Designing a minibinder against a bacterial HTH arsR-type domain-containing protein

The target is an HTH arsR-type domain-containing protein from bacteria: MNEKERALIEAKANVLKALGHPTRLWMAEKLGGGEKCVCELAEDIDADFSTISKHLTILKQAGVVIDEKRGKQVFYRLKVPCILNFMPCIEAVLQATAQTHIKLLK

The starting minibinder is: SKERERKIAEVLAKMEPLMEKIVENWDEDEDDDEDDDNDDELLEDAVEGAFYAFWHKNIDDDDEELIEEAFREFLRLVRRKRALRRARQ

Modelled complex:
């Protein structure tokens, strides 16, 4: 693998690592429904502002979200709206796993 | 001015619990692989998000210059408290 190919795969992995946390994935899914401020996300997830803001910073660093300051509030949205389109494939994996377990229980 | 300095000090006193949470949460484990090159910029972003949410919910003053001055001092204090905490460890 040449340097360019390695750098690209590492960049892709970094995006997936940012989404690979339950709270961050949940926040990304909430933002799939439209932009939200830190206050709204804190209510949606039932977590304090410092926790929400930390996770948003991680998502922002990875390029998953962008922010915009509007007066006294900071709003976040998905940078690329289609980023979660792979989730149906993940769900298919989970369904296949569940079927295997059902067969073993019989 | 002295009145403005007193107002900033009053607001920062109200925000002390938020400052403690930020410092506690930031050095908490999770992203163990983080390089330090951007740590200070990432911290500033996280502090800003929490600061503005707290301001909006609990202070709700529209004075943009007051907000900016309070944010800069808040960030400075967060960095100082974090540095002191790390020096003790």

All structures and binding outcomes described here come from computation, not from measurement.

1. What does the binder edit A50N do in helix 2, where alanine rests against the target's F49 and shares a backbone hydrogen bond with its S53? The design ranks far worse than the starting sequence, which remains the current lead. The binder can no longer be placed reliably on the target, so there are no new contacts to read. Asparagine is probably too large or too polar for this spot beside an aromatic ring.

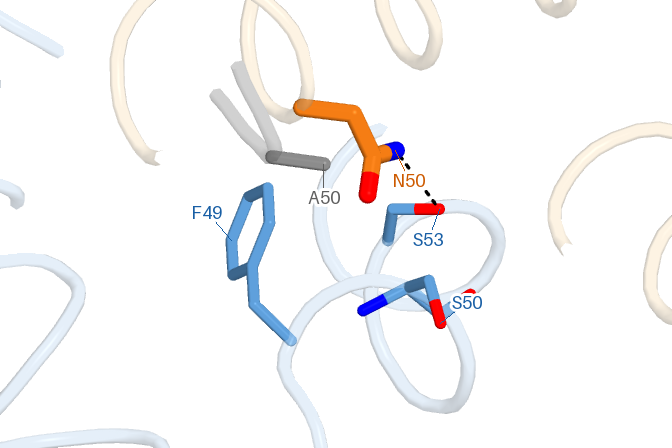
A50N, with the old side chain in gray, the new one in orange, and target residues F49, S50 and S53 in blue. These views use one predicted model apiece and draw its polar contacts as dashes; the discussion ignores those that don't recur across predictions.

2. How does Y52E fare, replacing a helix 2 tyrosine that hydrogen-bonds to the target's K69 and lies against both that lysine and K72? Predicted binding is about the same, and the edit is dropped. The glutamate forms a salt bridge with target K69, which may roughly repay the loss of the ring's contacts.

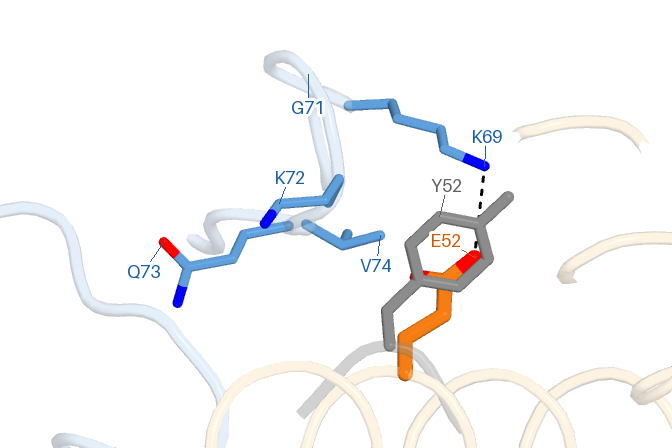
Y52E among target residues K69, G71, K72, Q73 and V74.

3. The binder's L42, in helix 2, sits against the target's T57 and Q61. What follows from L42M? The design is predicted to bind more tightly and becomes the current lead. Methionine keeps both neighbors and also reaches target I58, suggesting that a longer, more flexible nonpolar chain fits this surface better. A salt bridge appearing between binder K21 and target D48 may contribute too.

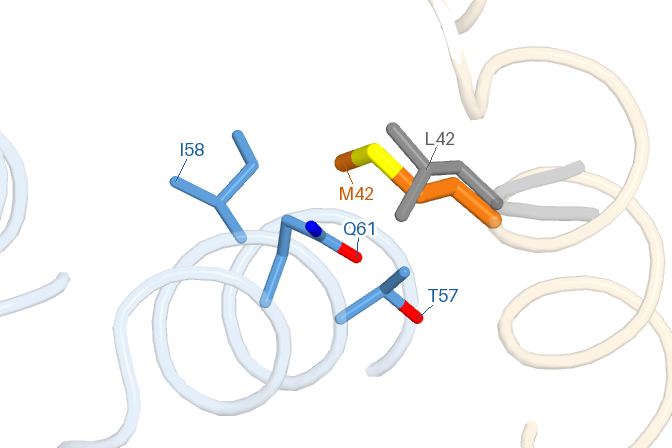
L42M beside target residues T57, I58 and Q61.

4. What happens when D62E lengthens a binder loop residue that forms a salt bridge with the target's K72? The ranking hardly moves, and the current lead keeps D62. Glutamate carries the same charge but only grazes the lysine, so this bridge seems to add little.

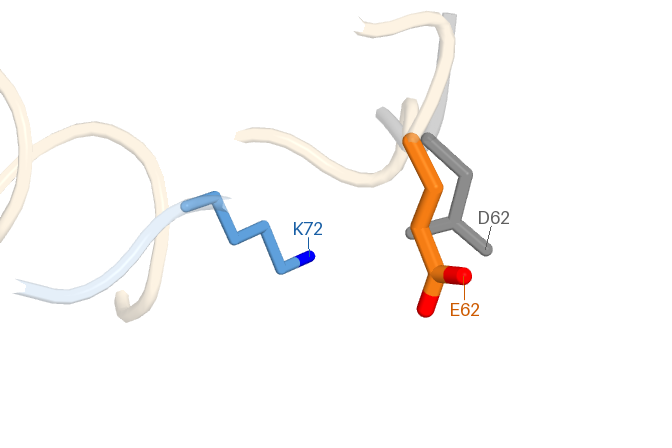
D62E near the target's K72.

5. In helix 2, binder D45 makes a salt bridge with the target's K60. What is the effect of D45P? It is expected to reduce affinity, so the aspartate stays. Proline touches target T57 but cannot pair with the lysine. It also lacks the backbone amide hydrogen that a helix uses for its own bonding, so both lost charge and helix strain are plausible causes.

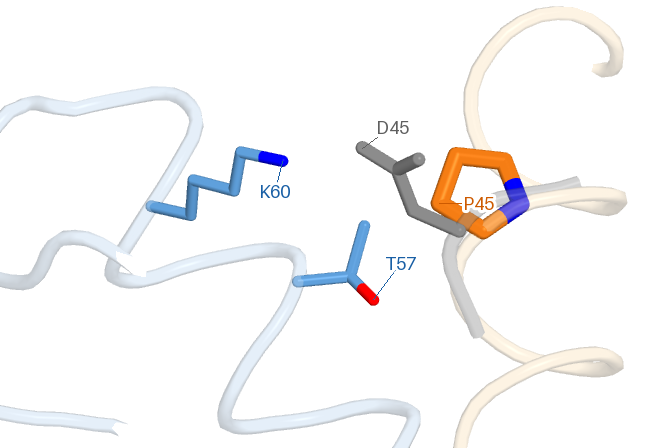
D45P with target residues T57 and K60.

6. How does the binder respond to D29I+Y52E+A53L? In helix 1, D29 skims the target's K54. In helix 2, Y52 hydrogen-bonds to target K69 and also contacts K72 and V74, while A53 nestles against target V38 and F49. The predicted effect is strongly negative, and the set is discarded. No dependable bound arrangement emerges. Since Y52E alone changes little in round 2, crowding by leucine at position 53 is a reasonable suspect, though this round does not isolate it.

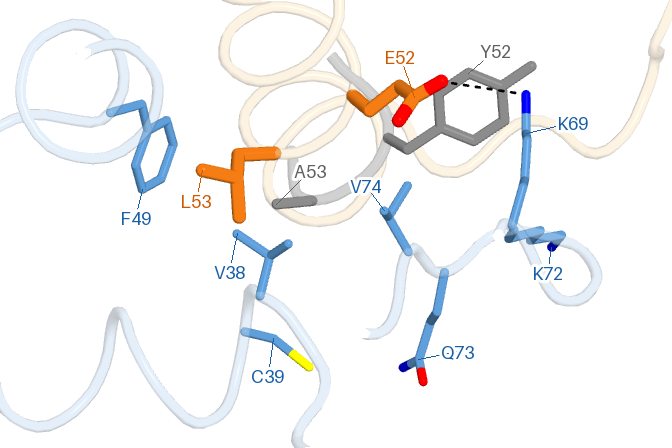
Y52E and A53L with nearby target residues, including V38, F49, K69 and K72.

7. What comes of M42I+G49N in helix 2, where M42 meets the target's T57, I58 and Q61, and G49 lightly brushes its V38 and S53? This pair ranks far worse than the current lead and is not kept. The binder's position on the target becomes uncertain. Asparagine may need room that glycine does not, or branched isoleucine may fit poorly in methionine's place, and the two possibilities cannot be separated here.

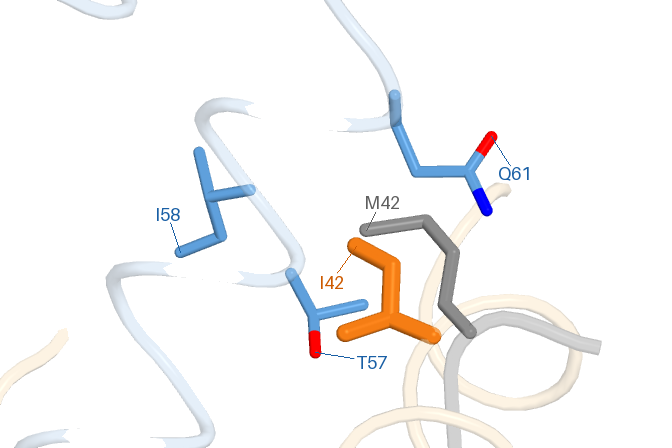
M42I next to target residues T57, I58 and Q61.

8. Binder W26 in helix 1 leans on the target's K54, while N58 in helix 2 and D60 in the following loop make glancing contact with target F49 and K72, respectively. What does W26E+N58F+D60Q do? Expected affinity is essentially unchanged, and the current lead stands. The new phenylalanine settles against target F49, but neither E26 nor Q60 holds a lasting contact. Gains and losses may cancel, or these positions may simply matter little.

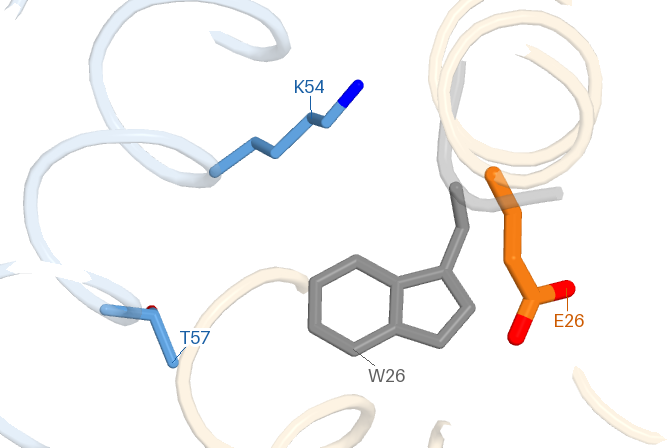
W26E with target residues K54 and T57.

9. What about K21R+A46I, given that K21 in helix 1 forms a salt bridge with target D48, and A46 in helix 2 has backbone hydrogen bonds with target S53 and T57? The pair is expected to enhance affinity, and both edits join the current lead. Arginine keeps the bridge and adds a hydrogen bond to target T51 and a backbone hydrogen bond with S50. Isoleucine retains the S53 bond and lies against target K54 and T57, while binder W26 and M42 lose touch with target K54 and Q61, respectively. Richer hydrogen bonding, fuller packing or both could explain the gain.

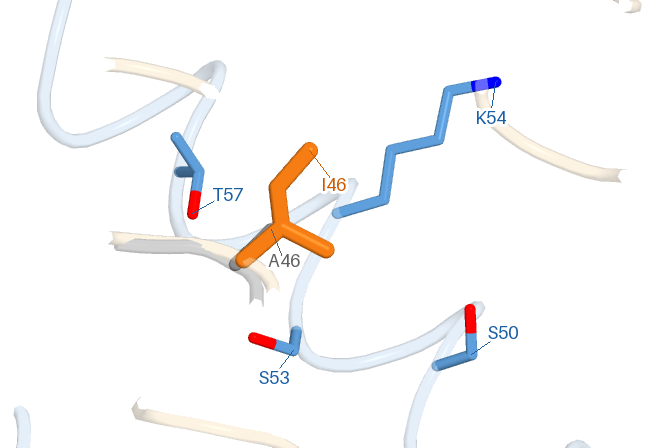
A46I among target residues S50, S53, K54 and T57.

10. Binder N58 in helix 2 only just reaches the target's F49. How does N58Y compare? It ranks about level with the current lead and is set aside. Tyrosine's contact with F49 is just as marginal, so the larger ring apparently finds little extra surface to cover.

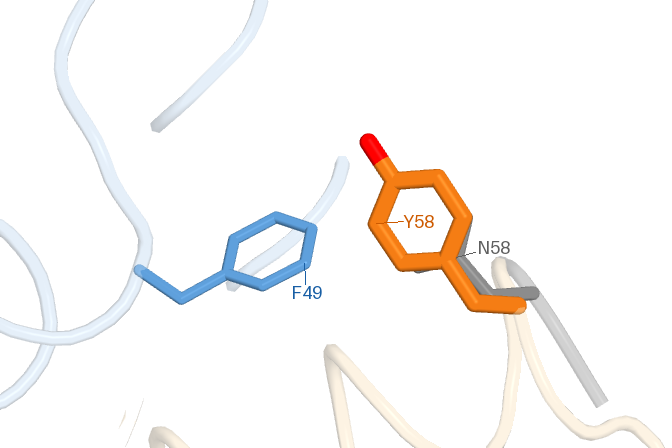
N58Y near the target's F49.

11. Where does R21H+M42T leave the design, when R21 in helix 1 bonds with the target's D48, S50 and T51, and M42 in helix 2 rests on its T57 and I58? It is predicted to bind far more weakly, so R21 and M42 remain. Histidine hydrogen-bonds to target D48 but gives up the salt bridge and the bonds to S50 and T51. Threonine trades methionine's contacts for packing and a hydrogen bond at target Q61. Both replacements may be too short, although their shares of the loss are unknown.

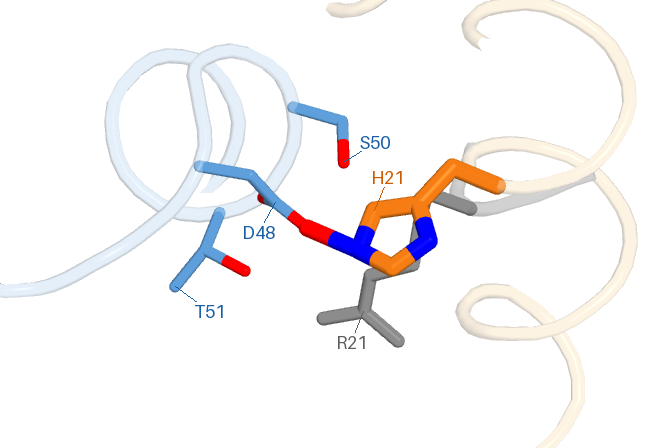
R21H beside target residues D48, S50 and T51.

12. What does N58L bring to helix 2, where the asparagine sits at the fringe of the target's F49? The predicted effect is neutral, and the edit is not adopted. Leucine makes no persistent target contact. Together with rounds 8 and 10, this suggests that a more hydrophobic side chain at position 58 offers little.

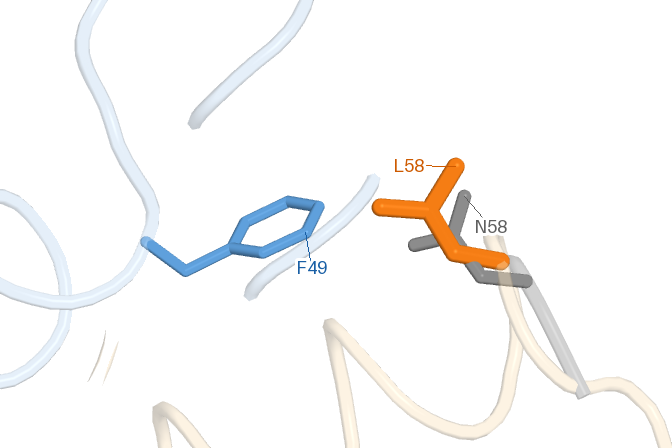
N58L with target residue F49.

13. In the current lead, D29 of helix 1 lies against the target's K54 and forms a salt bridge with it. How does D29I fare alone? It ranks better and is carried forward. Isoleucine still contacts K54, probably along the lysine's hydrocarbon stem, while binder E28 takes over the salt bridge and binder N25 exchanges its backbone hydrogen bond with K54 for a side-chain one. This division of labor may suit a residue with a nonpolar stem and a charged tip. It also makes D29I a less likely cause of the loss in round 6.

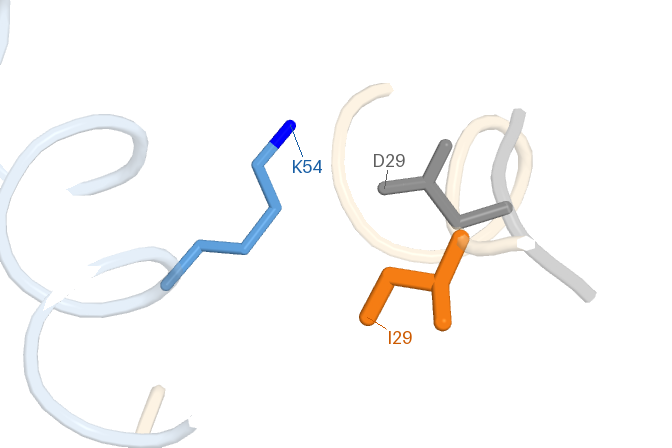
D29I beside the target's K54.

14. What results from N38R+I46Q+H56T, all in helix 2? N38 hydrogen-bonds to the target's Q61, I46 covers its S53, K54 and T57, and H56 touches its C39 and hydrogen-bonds to its Q73. The set is expected to reduce affinity sharply, and none of it is kept. R38 lands near the like-charged target K54, which loses its contacts with binder N25, E28 and I29. Q46 adds hydrogen bonding to target S50, and T56 bonds to the backbone of target K72. Disruption around K54 plausibly outweighs these new bonds, but no single edit can be blamed.

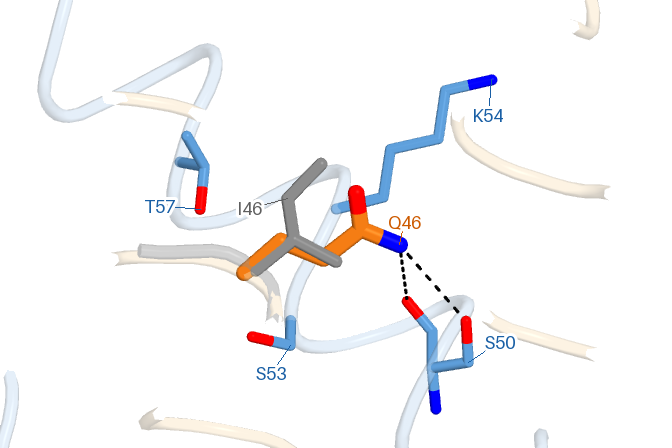
I46Q with target residues S50, S53, K54 and T57.

15. In helix 2, binder E48 sits near the like-charged target D67, and H56 contacts target C39 and Q73, while E68 in helix 3 has no regular partner on the target. What does E48R+H56E+E68D change? The predicted effect is positive, and this design becomes the current lead. R48 lies against target V74, though close to the positive target K60. E56 preserves histidine's contacts, including the Q73 hydrogen bond. D68 forms a salt bridge with target K69, which loses its hydrogen bond to binder Y52. The new bridge and relief of the acidic pairing may both help, but the credit belongs to the set.

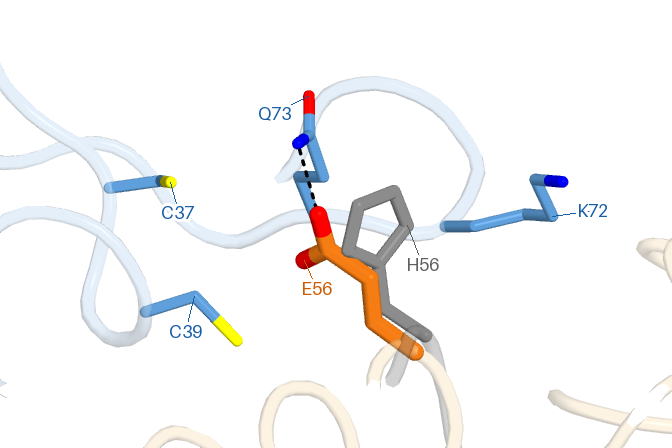
H56E among target residues C37, C39, K72 and Q73.

16. How does D60P affect the binder's loop, where D60 has no sustained contact with the target? Predicted binding stays much as it is, and the aspartate is retained. Proline does not engage the target either. A loop position off the main interface probably accepts its rigid backbone more readily than the helical position in round 5.

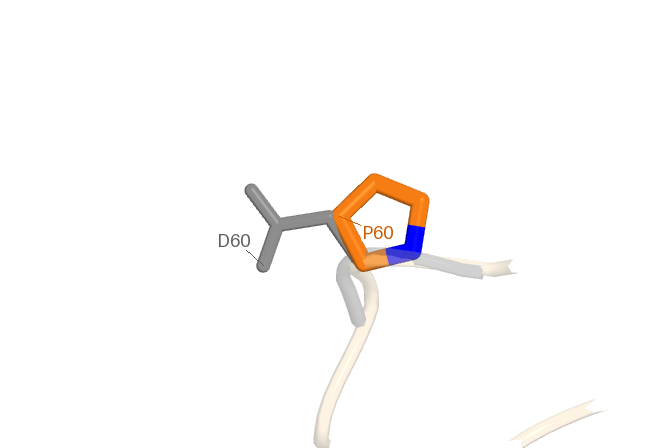
D60P, with no target residue close enough to be drawn.

17. What is the result of W55G+I67A+R88A, when I67 in helix 3 rests against the target's K72, and neither W55 in helix 2 nor R88 in helix 3 consistently touches the target? The design ranks far worse, leaving the current lead in place. A67 still contacts K72, and G55 and A88 stay off the interface, yet binder R21 and I22 lose their hydrogen bonding around target S50 and T51. Contacts at the edited sites do not explain this. Removing bulky side chains and putting glycine in a helix may loosen the binder's own fold.

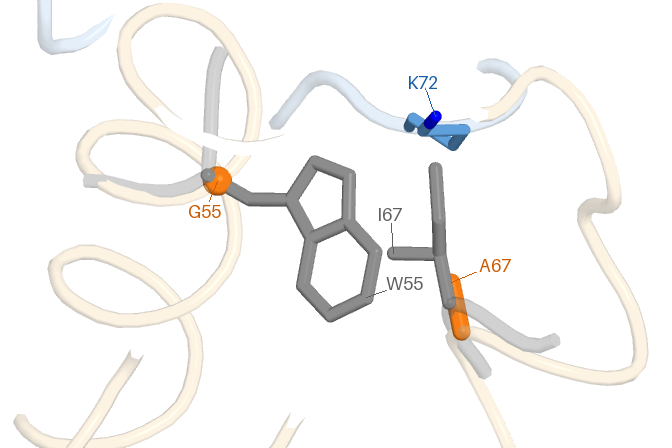
I67A and W55G with the target's K72.

The best design overall is the one from round 15, which carries K21R+D29I+L42M+A46I+E48R+H56E+E68D. It ranks far better than the start, and its interface is predicted with confidence.

Its sequence is: SKERERKIAEVLAKMEPLMERIVENWDEIEDDDEDDDNDDEMLEDIVRGAFYAFWEKNIDDDDEELIDEAFREFLRLVRRKRALRRARQ

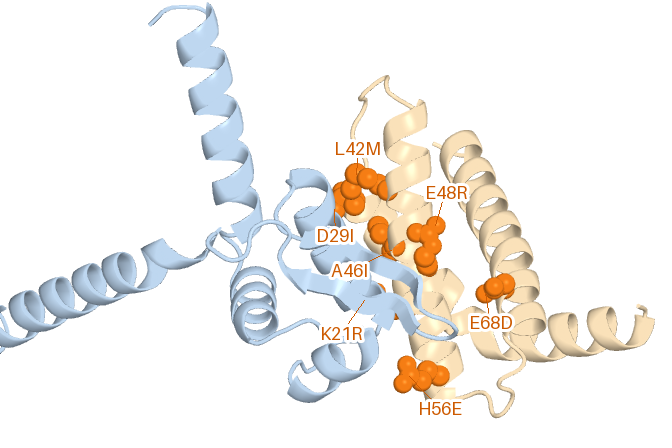
The whole final complex, with the target in pale blue, the binder in pale orange and the side chains that differ from the start as orange spheres.

What does this target want from a binder? The predictions favor a helix 2 that approaches the target's V38, F49 and S53 with small residues, binder G49, A50 and A53, backed by F54 and K57 against the F49 ring. Along the target's K54, T57 and Q61, they favor nonpolar side chains: methionine at binder position 42, isoleucine at 29 and, as part of a joint edit, isoleucine at 46.

Around these, the favored polar residues complement the target's own. A long, positive binder R21 reaches target D48, S50 and T51, binder N25 and E28 engage target K54, and an acidic binder D45 pairs with target K60. Facing the target's strands, binder R48, E56 and D68 are favored as a group, meeting target V74, Q73 and K69, respectively. The edits tried at binder positions 58, 60 and 62 make little predicted difference.

The predictions argue against asparagine at binder position 50 and proline at 45. More tentatively, because the edits come in combination, they argue against enlarging binder positions 49 or 53, shortening 21 or 42, placing positive charge near target K54, and stripping out large residues such as binder W55 and I67 that may support the fold.